# Substitutions in a minibinder against a KTSC domain-containing protein

The binder covered a surface of a KTSC domain-containing protein from Sphingomonadales that comprised the N-terminal residues, neighbouring strands and a loop near the C-terminus. This surface mixed hydrophobic side chains with many arginines. All structures and binding effects reported here were computed rather than measured.

Target sequence: MRAAKLNSSAIARILYDDEARTLSIWFHGSGRYVYFDVPREVFDSLRDAPSAGLYFRDKVKGRYRCISDPDRKRFRPADAA

Starting binder, 84 residues: DKLLKLIRKVFSFKGMPKSMQRRFRREVFARYALLKAAMSKSQEESEKKQEKLFKLLKFYFKAVGFSIEDAKDFFVEIVEIAEQ

Co-folded model of the target and the binder:
Amino acid sequence: MRAAKLNSSAIARILYDDEARTLSIWFHGSGRYVYFDVPREVFDSLRDAPSAGLYFRDKVKGRYRCISDPDRKRFRPADAA
Amino acid sequence: DKLLKLIRKVFSFKGMPKSMQRRFRREVFARYALLKAAMSKSQEESEKKQEKLFKLLKFYFKAVGFSIEDAKDFFVEIVEIAEQ
Repeated sequence: MRAAKLNSSAIARILYDDEARTLSIWFHGSGRYVYFDVPREVFDSLRDAPSAGLYFRDKVKGRYRCISDPDRKRFRPADAA
Repeated sequence: DKLLKLIRKVFSFKGMPKSMQRRFRREVFARYALLKAAMSKSQEESEKKQEKLFKLLKFYFKAVGFSIEDAKDFFVEIVEIAEQ
């Protein structure tokens, strides 16, 4: 697992699962989105981008299949029950 | 302390024995300290410590019946706290 907190107005934190090749993105004020079949290089570029929001819009949004996980904002396992 | 508050959520949601709670807290704080130190050194060292931290969380969360997705959520919050 690789994670980073982003200094971005749009994106709070990201997680990359190397085995699954999935990129998880937590947007400010909303839950987690999971993007499938994402190259590791996209995670690295998003983490290092001067504007993560622009990089996401230009290189990630609409390019990978994704699902939303609306109940996953923070660690809250009891809320899942 | 943000990290201590986060750890206490694990104790609140599962009936973890007191001895396991003390060990979990100690080991998480140890990994967190190593992660913070590695973050000031290099991205490679940071990623190495992140792998060790997640391995620890996966072990404890499996033992108490939390999902892998719960472990991912907890892990990301620790990394966020370490980065300020």

Each round altered the parent sequence, the best design up to that point, and only a predicted improvement replaced it. All substitutions were in the binder. Both chains had a phenylalanine at position 75, distinguished here as binder F75 and target F75.

## 1. D73I

For the D73I variant, predicted affinity rose sharply relative to the starting design. In helix 4, binder D73 had formed salt bridges with target R32 and R72 and rested against target F75. Isoleucine gave up those bridges but packed against target W26, R32, R72, R74 and F75.

Arginine has a hydrocarbon stretch beneath its charged tip, and these stretches, together with the aromatic rings, probably formed a site better suited to a hydrophobic side chain than to a carboxylate. The variant became the parent sequence.

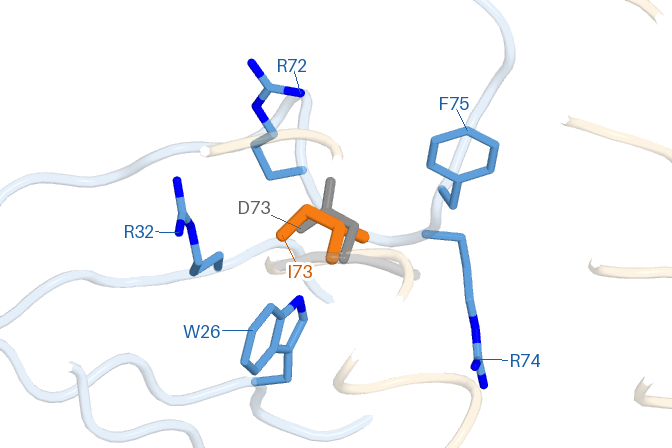
D73I with target W26, R32, R72, R74 and F75, showing the old side chain in gray, the new one in orange and target residues in blue. These views use one predicted model apiece and draw its polar contacts as dashes; some don't hold up in repeat predictions, and the text doesn't count them.

## 2. K9R + F75L + E77F + E83L

Carrying K9R + F75L + E77F + E83L, the binder was probably much weaker than the parent sequence, and it had no reliable modelled position on the target. Binder K9 had lain against target F75, binder F75 against target M1, A3 and L15, and binder E83 beside target A4 and K5. Binder E77 had bridged to target R74 and hydrogen-bonded to the target F75 backbone. Phenylalanine could provide neither polar interaction, one plausible cost among several.

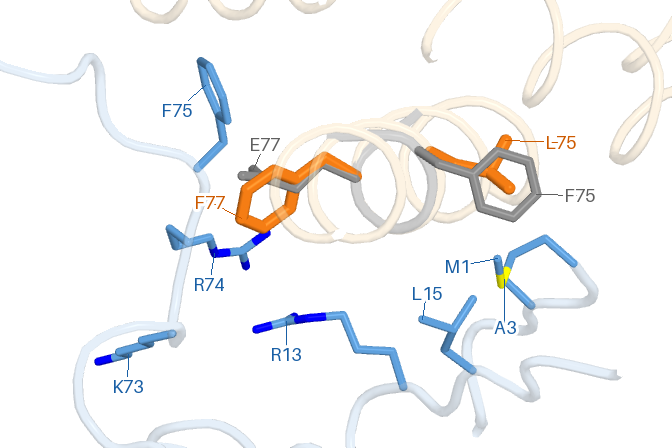
E77F and F75L overlaid on the parent's pose, with target M1, A3, R13, L15, R74 and F75.

## 3. K72R + I73L + F74I + E83K

For K72R + I73L + F74I + E83K, we expected far weaker binding than the parent's. The complex could not be modelled with confidence. Adjacent helix 4 residues changed shape together: K72, which had paired with target D17; I73, seated by target W26; and F74, which had touched target F75. E83K also put a positive charge near target K5. Altered packing or repulsion could have contributed.

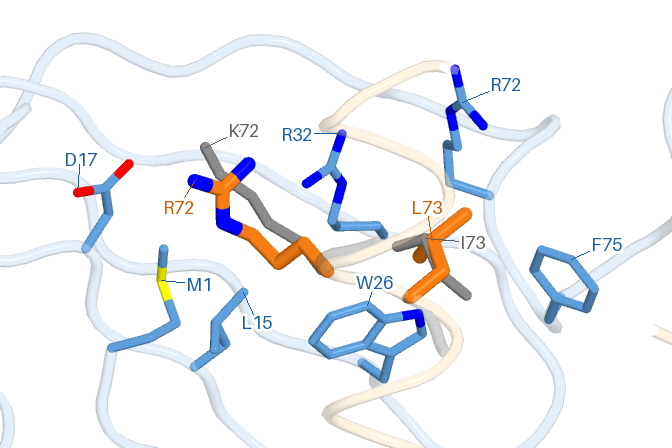
I73L and K72R overlaid on the parent's pose, with target M1, L15, D17, W26, R32, R72 and F75.

## 4. F13L + E47T + D70E + K72R

Predicted affinity fell steeply for F13L + E47T + D70E + K72R, and the binding mode became uncertain. Threonine could not reproduce the salt bridges from binder E47, in helix 3, to target R2 and R47. D70E and K72R kept their charges but changed their reach toward target R72 and D17, respectively, while F13L removed a ring beside target A78. No single cause was isolated.

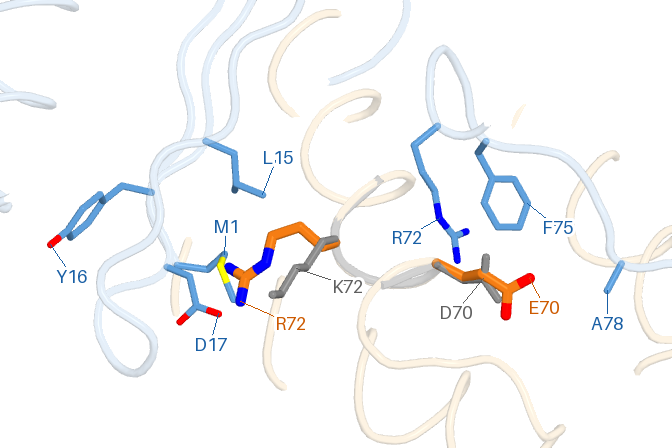
K72R and D70E overlaid on the parent's pose, with target M1, L15, D17, R72 and F75.

## 5. F13K + E77D

With F13K + E77D, the binder was probably stronger than the parent sequence. Binder loop residue 13 exchanged its contact with target A78 for a salt bridge to target D79. The shorter D77 lost some packing against target F75, but kept the bond to its backbone and the bridge to target R74, and added a bridge to target R13. Better charge pairing at either position may have explained the gain. Both substitutions were carried forward.

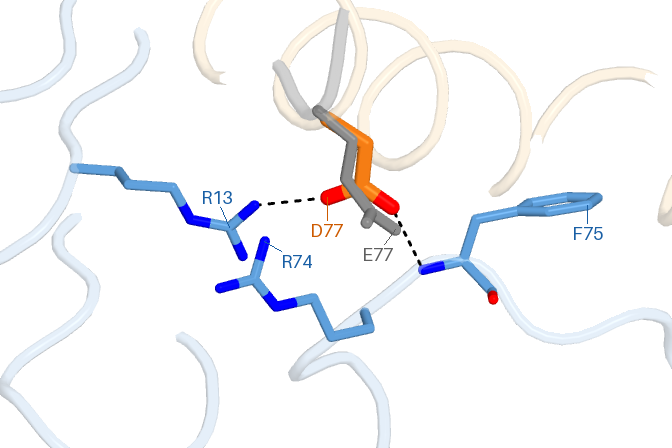
E77D with target R13, R74 and F75.

## 6. E51K + F75Y + D77L + E80L

We expected E51K + F75Y + D77L + E80L to bind much more weakly than the parent, and no dependable pose emerged. Binder D77 and E80 had both paired with target R13 and R74, so the leucines probably left those arginines without counter-charges. F75Y also added a hydroxyl to a hydrophobic contact, and E51K reversed a charge near target M1.

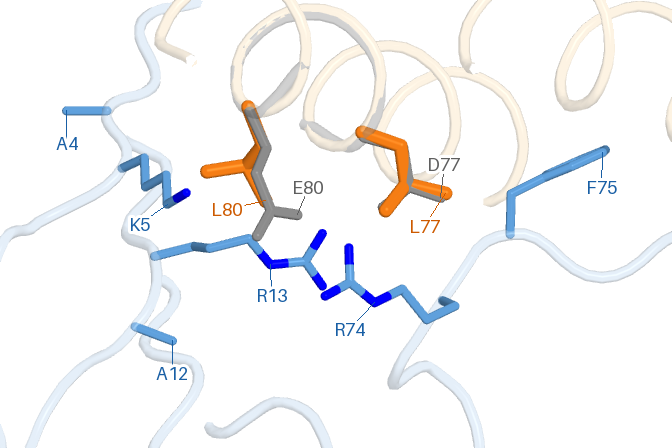
E80L and D77L overlaid on the parent's pose, with target K5, R13, R74 and F75.

## 7. K72H + F75W + D77Q + E83Q

For K72H + F75W + D77Q + E83Q, computed affinity dropped far below the parent's, leaving the binder's placement unresolved. Histidine, shorter and mostly neutral, was a doubtful replacement for binder K72 opposite target D17. Tryptophan may have crowded target M1, A3 and L15, while the glutamines removed negative charge near target R13, R74 and K5.

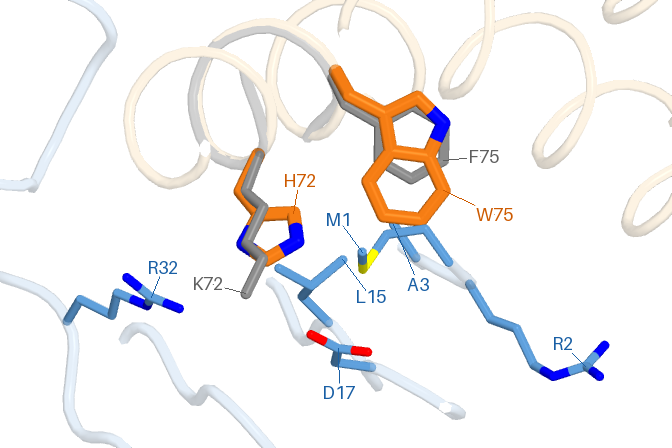
K72H and F75W overlaid on the parent's pose, with target M1, R2, A3, L15, D17 and R32.

## 8. D70N + V79L

Carrying D70N + V79L, the binder was probably much weaker than the parent sequence and lacked a credible docked arrangement. Both changes lay in helix 4. Asparagine removed the charge that had paired with target R72, and leucine added bulk where valine had met target A3. Small side chains such as alanine can permit a close approach that leaves little spare room, but either substitution could have been responsible.

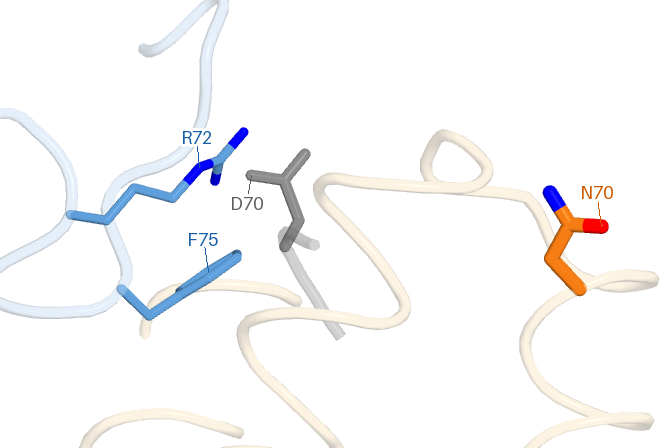
D70N overlaid on the parent's pose, with target R72 and F75.

## 9. E69Q + F75H

For E69Q + F75H, expected binding was far weaker than the parent's, with no trustworthy model of the interface. E69Q neutralized the helix 4 partner of target R32. F75H placed a smaller, polar ring at the position facing target M1, A3 and L15, a patch that presumably preferred a nonpolar one.

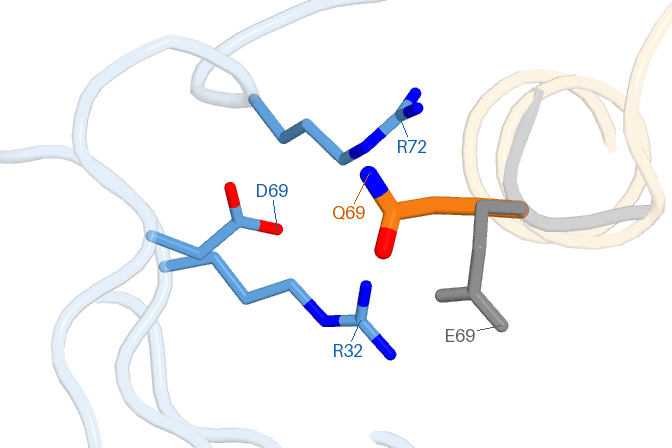
E69Q overlaid on the parent's pose, with target R32, D69 and R72.

## 10. G15S + E83Q

Predicted affinity stayed about level for G15S + E83Q. Binder loop position 15 made no consistent target contact with either residue. Q83, at the end of helix 4, lost contact with target A4 but still lay against target K5 and bonded to its backbone. That bond did not need a charge, which may explain the tolerance. The parent sequence was retained.

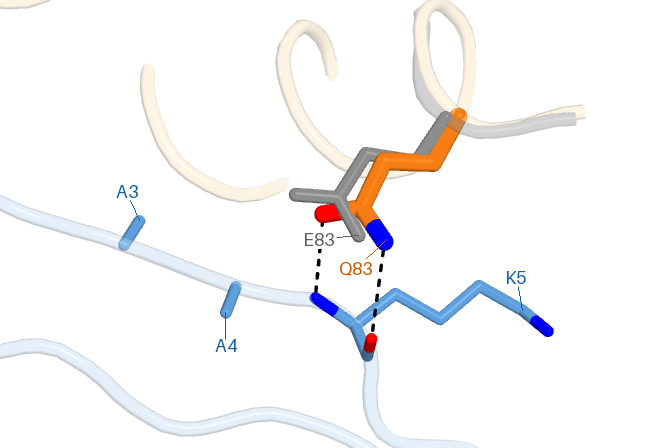
E83Q with target A3, A4 and K5.

## 11. K9L + S12A + F59R + I73D

With K9L + S12A + F59R + I73D, the binder was probably much weaker than the parent sequence. Binder L9 preserved the contacts with target F75 and P77, S12A lost only glancing ones, and position 59 stayed out of the interface. D73 recovered a salt bridge to target R72 but lost the packing against target W26, R32 and R74. Given round 1, this reversion was the likeliest cause, although the other changes could have affected the binder's fold.

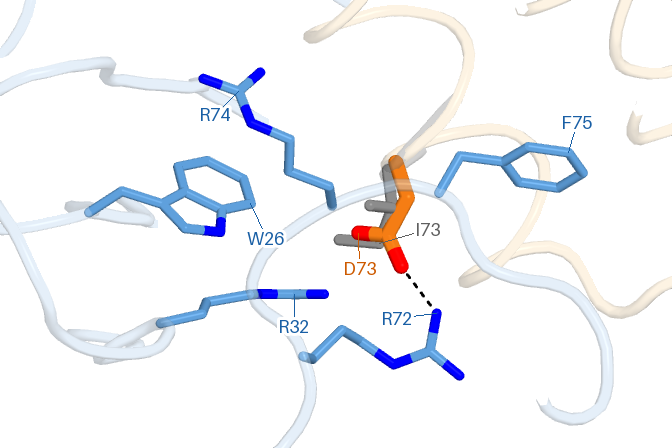
I73D with target W26, R32, R72, R74 and F75.

## 12. F74L + D77Q

We expected far weaker binding from F74L + D77Q than from the parent, and the pose was poorly defined. Binder F74 had offered an aromatic surface to target F75, which leucine would reduce. Glutamine could still hydrogen-bond but could not replace the salt bridges from binder D77 to target R13 and R74. The two effects were not separated.

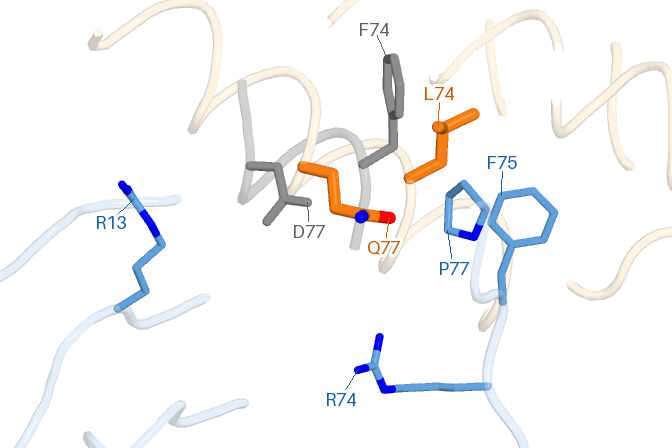
D77Q and F74L with target R13, R74, F75 and P77.

## 13. E51D

For E51D, predicted affinity was essentially unchanged. In helix 3, binder E51 had only grazed target M1, whereas D51 bonded to the M1 backbone and formed a salt bridge with target R2. The contacts did not explain the lack of a gain, though polar pairs often yield little when they must compete with water. The substitution was not kept in this round.

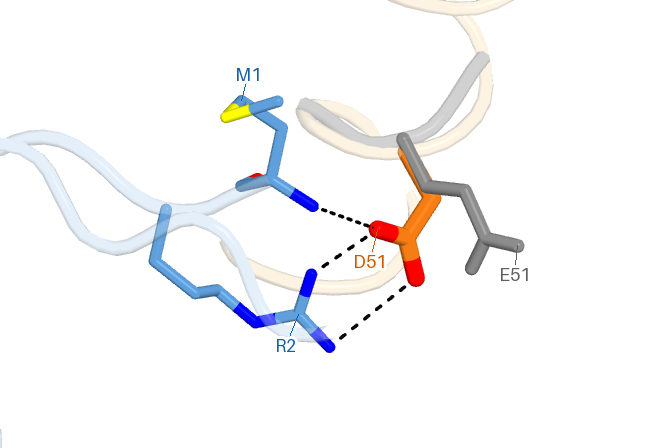
E51D with target M1 and R2.

## 14. K14A + F75H

Carrying K14A + F75H, the binder was probably far weaker than the parent sequence and could not be placed reliably. Binder K14, in a loop, had made no persistent target contact. Suspicion therefore fell mainly on the loss of binder F75 against target M1, A3 and L15, in agreement with round 9, although an indirect effect of K14A remained possible.

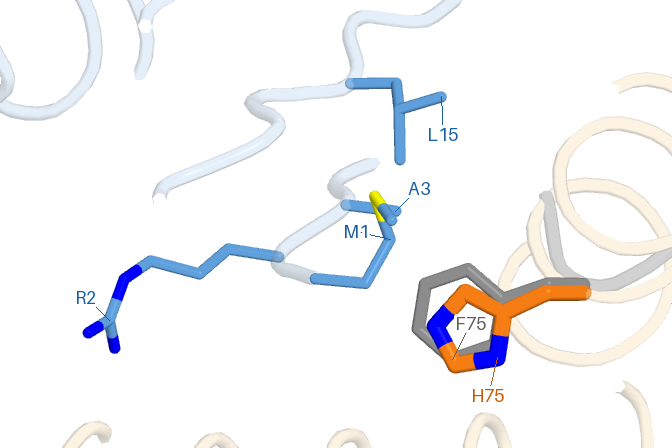
F75H overlaid on the parent's pose, with target M1, R2, A3 and L15.

## 15. K9F + Q50I

For K9F + Q50I, we expected much weaker binding than the parent's, and the modelled arrangement was doubtful. Binder K9, in helix 1, had lain along target F75 and P77, where a rigid ring may have fitted poorly. In helix 3, isoleucine could not supply the side-chain hydrogen bond from Q50 to the target A3 backbone.

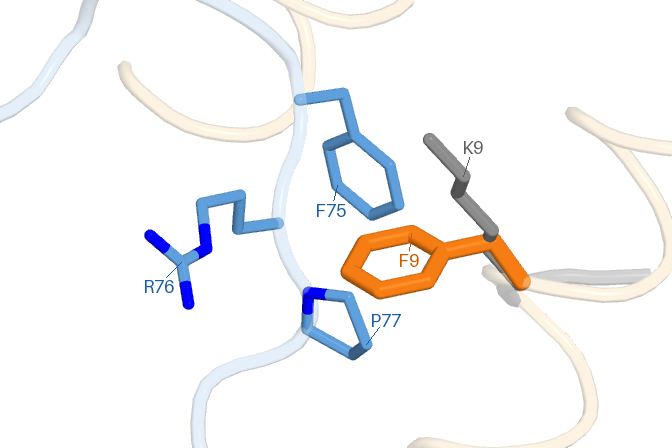
K9F overlaid on the parent's pose, with target F75, R76 and P77.

## 16. F61Q + F66N + D77Y + E80N

Computed affinity fell sharply for F61Q + F66N + D77Y + E80N, with no convincing complex. Binder F61, in helix 3, and F66, in the following loop, had helped enclose target F75, and both became polar. The other substitutions removed the acids facing target R13 and R74. Hydrophobic packing and charge pairing probably suffered together.

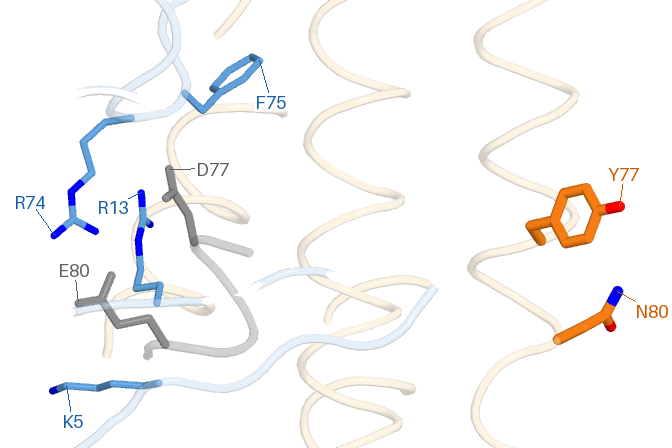
D77Y and E80N overlaid on the parent's pose, with target K5, R13, R74 and F75.

## 17. E51D + K58R + F66Y + E83Q

With E51D + K58R + F66Y + E83Q, the binder was probably stronger than the parent sequence. Binder Y66 kept the ring contacts with target F75 and P77, and added packing against target A78 and a hydrogen bond to its backbone. Binder R58 only brushed target E19, while D51 and Q83 repeated their contacts from rounds 13 and 10. Those rounds had been neutral, making F66Y the most plausible contributor, but it was not tested alone. All four substitutions were kept.

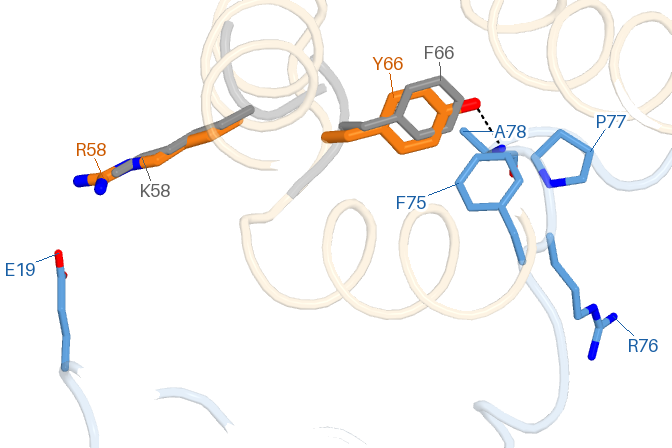
F66Y and K58R with target E19, F75, R76, P77 and A78.

## The best design and the target's preferences

The round 17 variant was the best overall, with a confidently modelled interface and far stronger predicted binding than the starting design. It carried F13K + E51D + K58R + F66Y + D73I + D77's shorter acid (E77D) + E83Q. Binder K13 now lay against target A78, without the salt bridge seen in round 5.

Final sequence: DKLLKLIRKVFSKKGMPKSMQRRFRREVFARYALLKAAMSKSQEESEKKQDKLFKLLRFYFKAVGYSIEDAKIFFVDIVEIAQQ

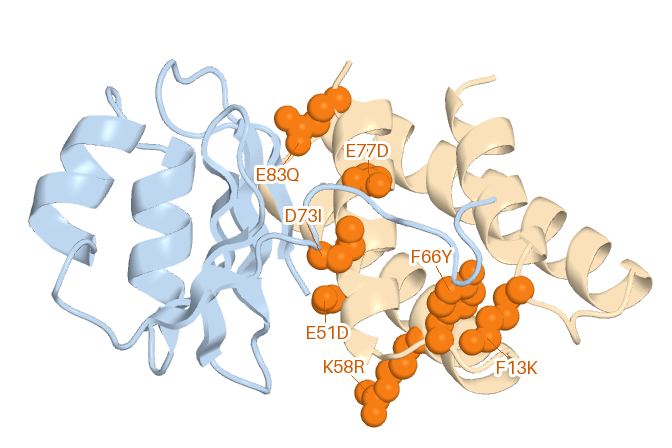
The whole final complex, with the target in pale blue, the binder in pale orange and side chains that differ from the start as orange spheres.

The predictions favored an interface built on helix 4. The clearest preference was for isoleucine over aspartate at binder position 73, against target W26, F75 and the surrounding arginines. Binder L6, V10, F61, Y66 and F74 completed a hydrophobic enclosure for target F75, with Y66 also bonding to the target backbone. Binder F75, V76 and V79 covered the patch formed by target M1, A3, L15 and W26.

Around this core, the favored designs kept acids at binder positions 77 and 80 for target R13 and R74, at 69 for target R32, at 70 for target R72 and at 47 for target R2 and R47. Binder K72 paired with target D17, and binder Q50 bonded to the target backbone. Position 51 accepted either acid, and position 83 accepted glutamate or glutamine.

The predictions disfavored variants that returned aspartate to binder position 73, removed the charge at 77 or 80, or replaced binder F75 or K72, even with similar residues. Apart from the comparison at position 73, these cautions rested on combined substitutions, so their individual costs remained unresolved.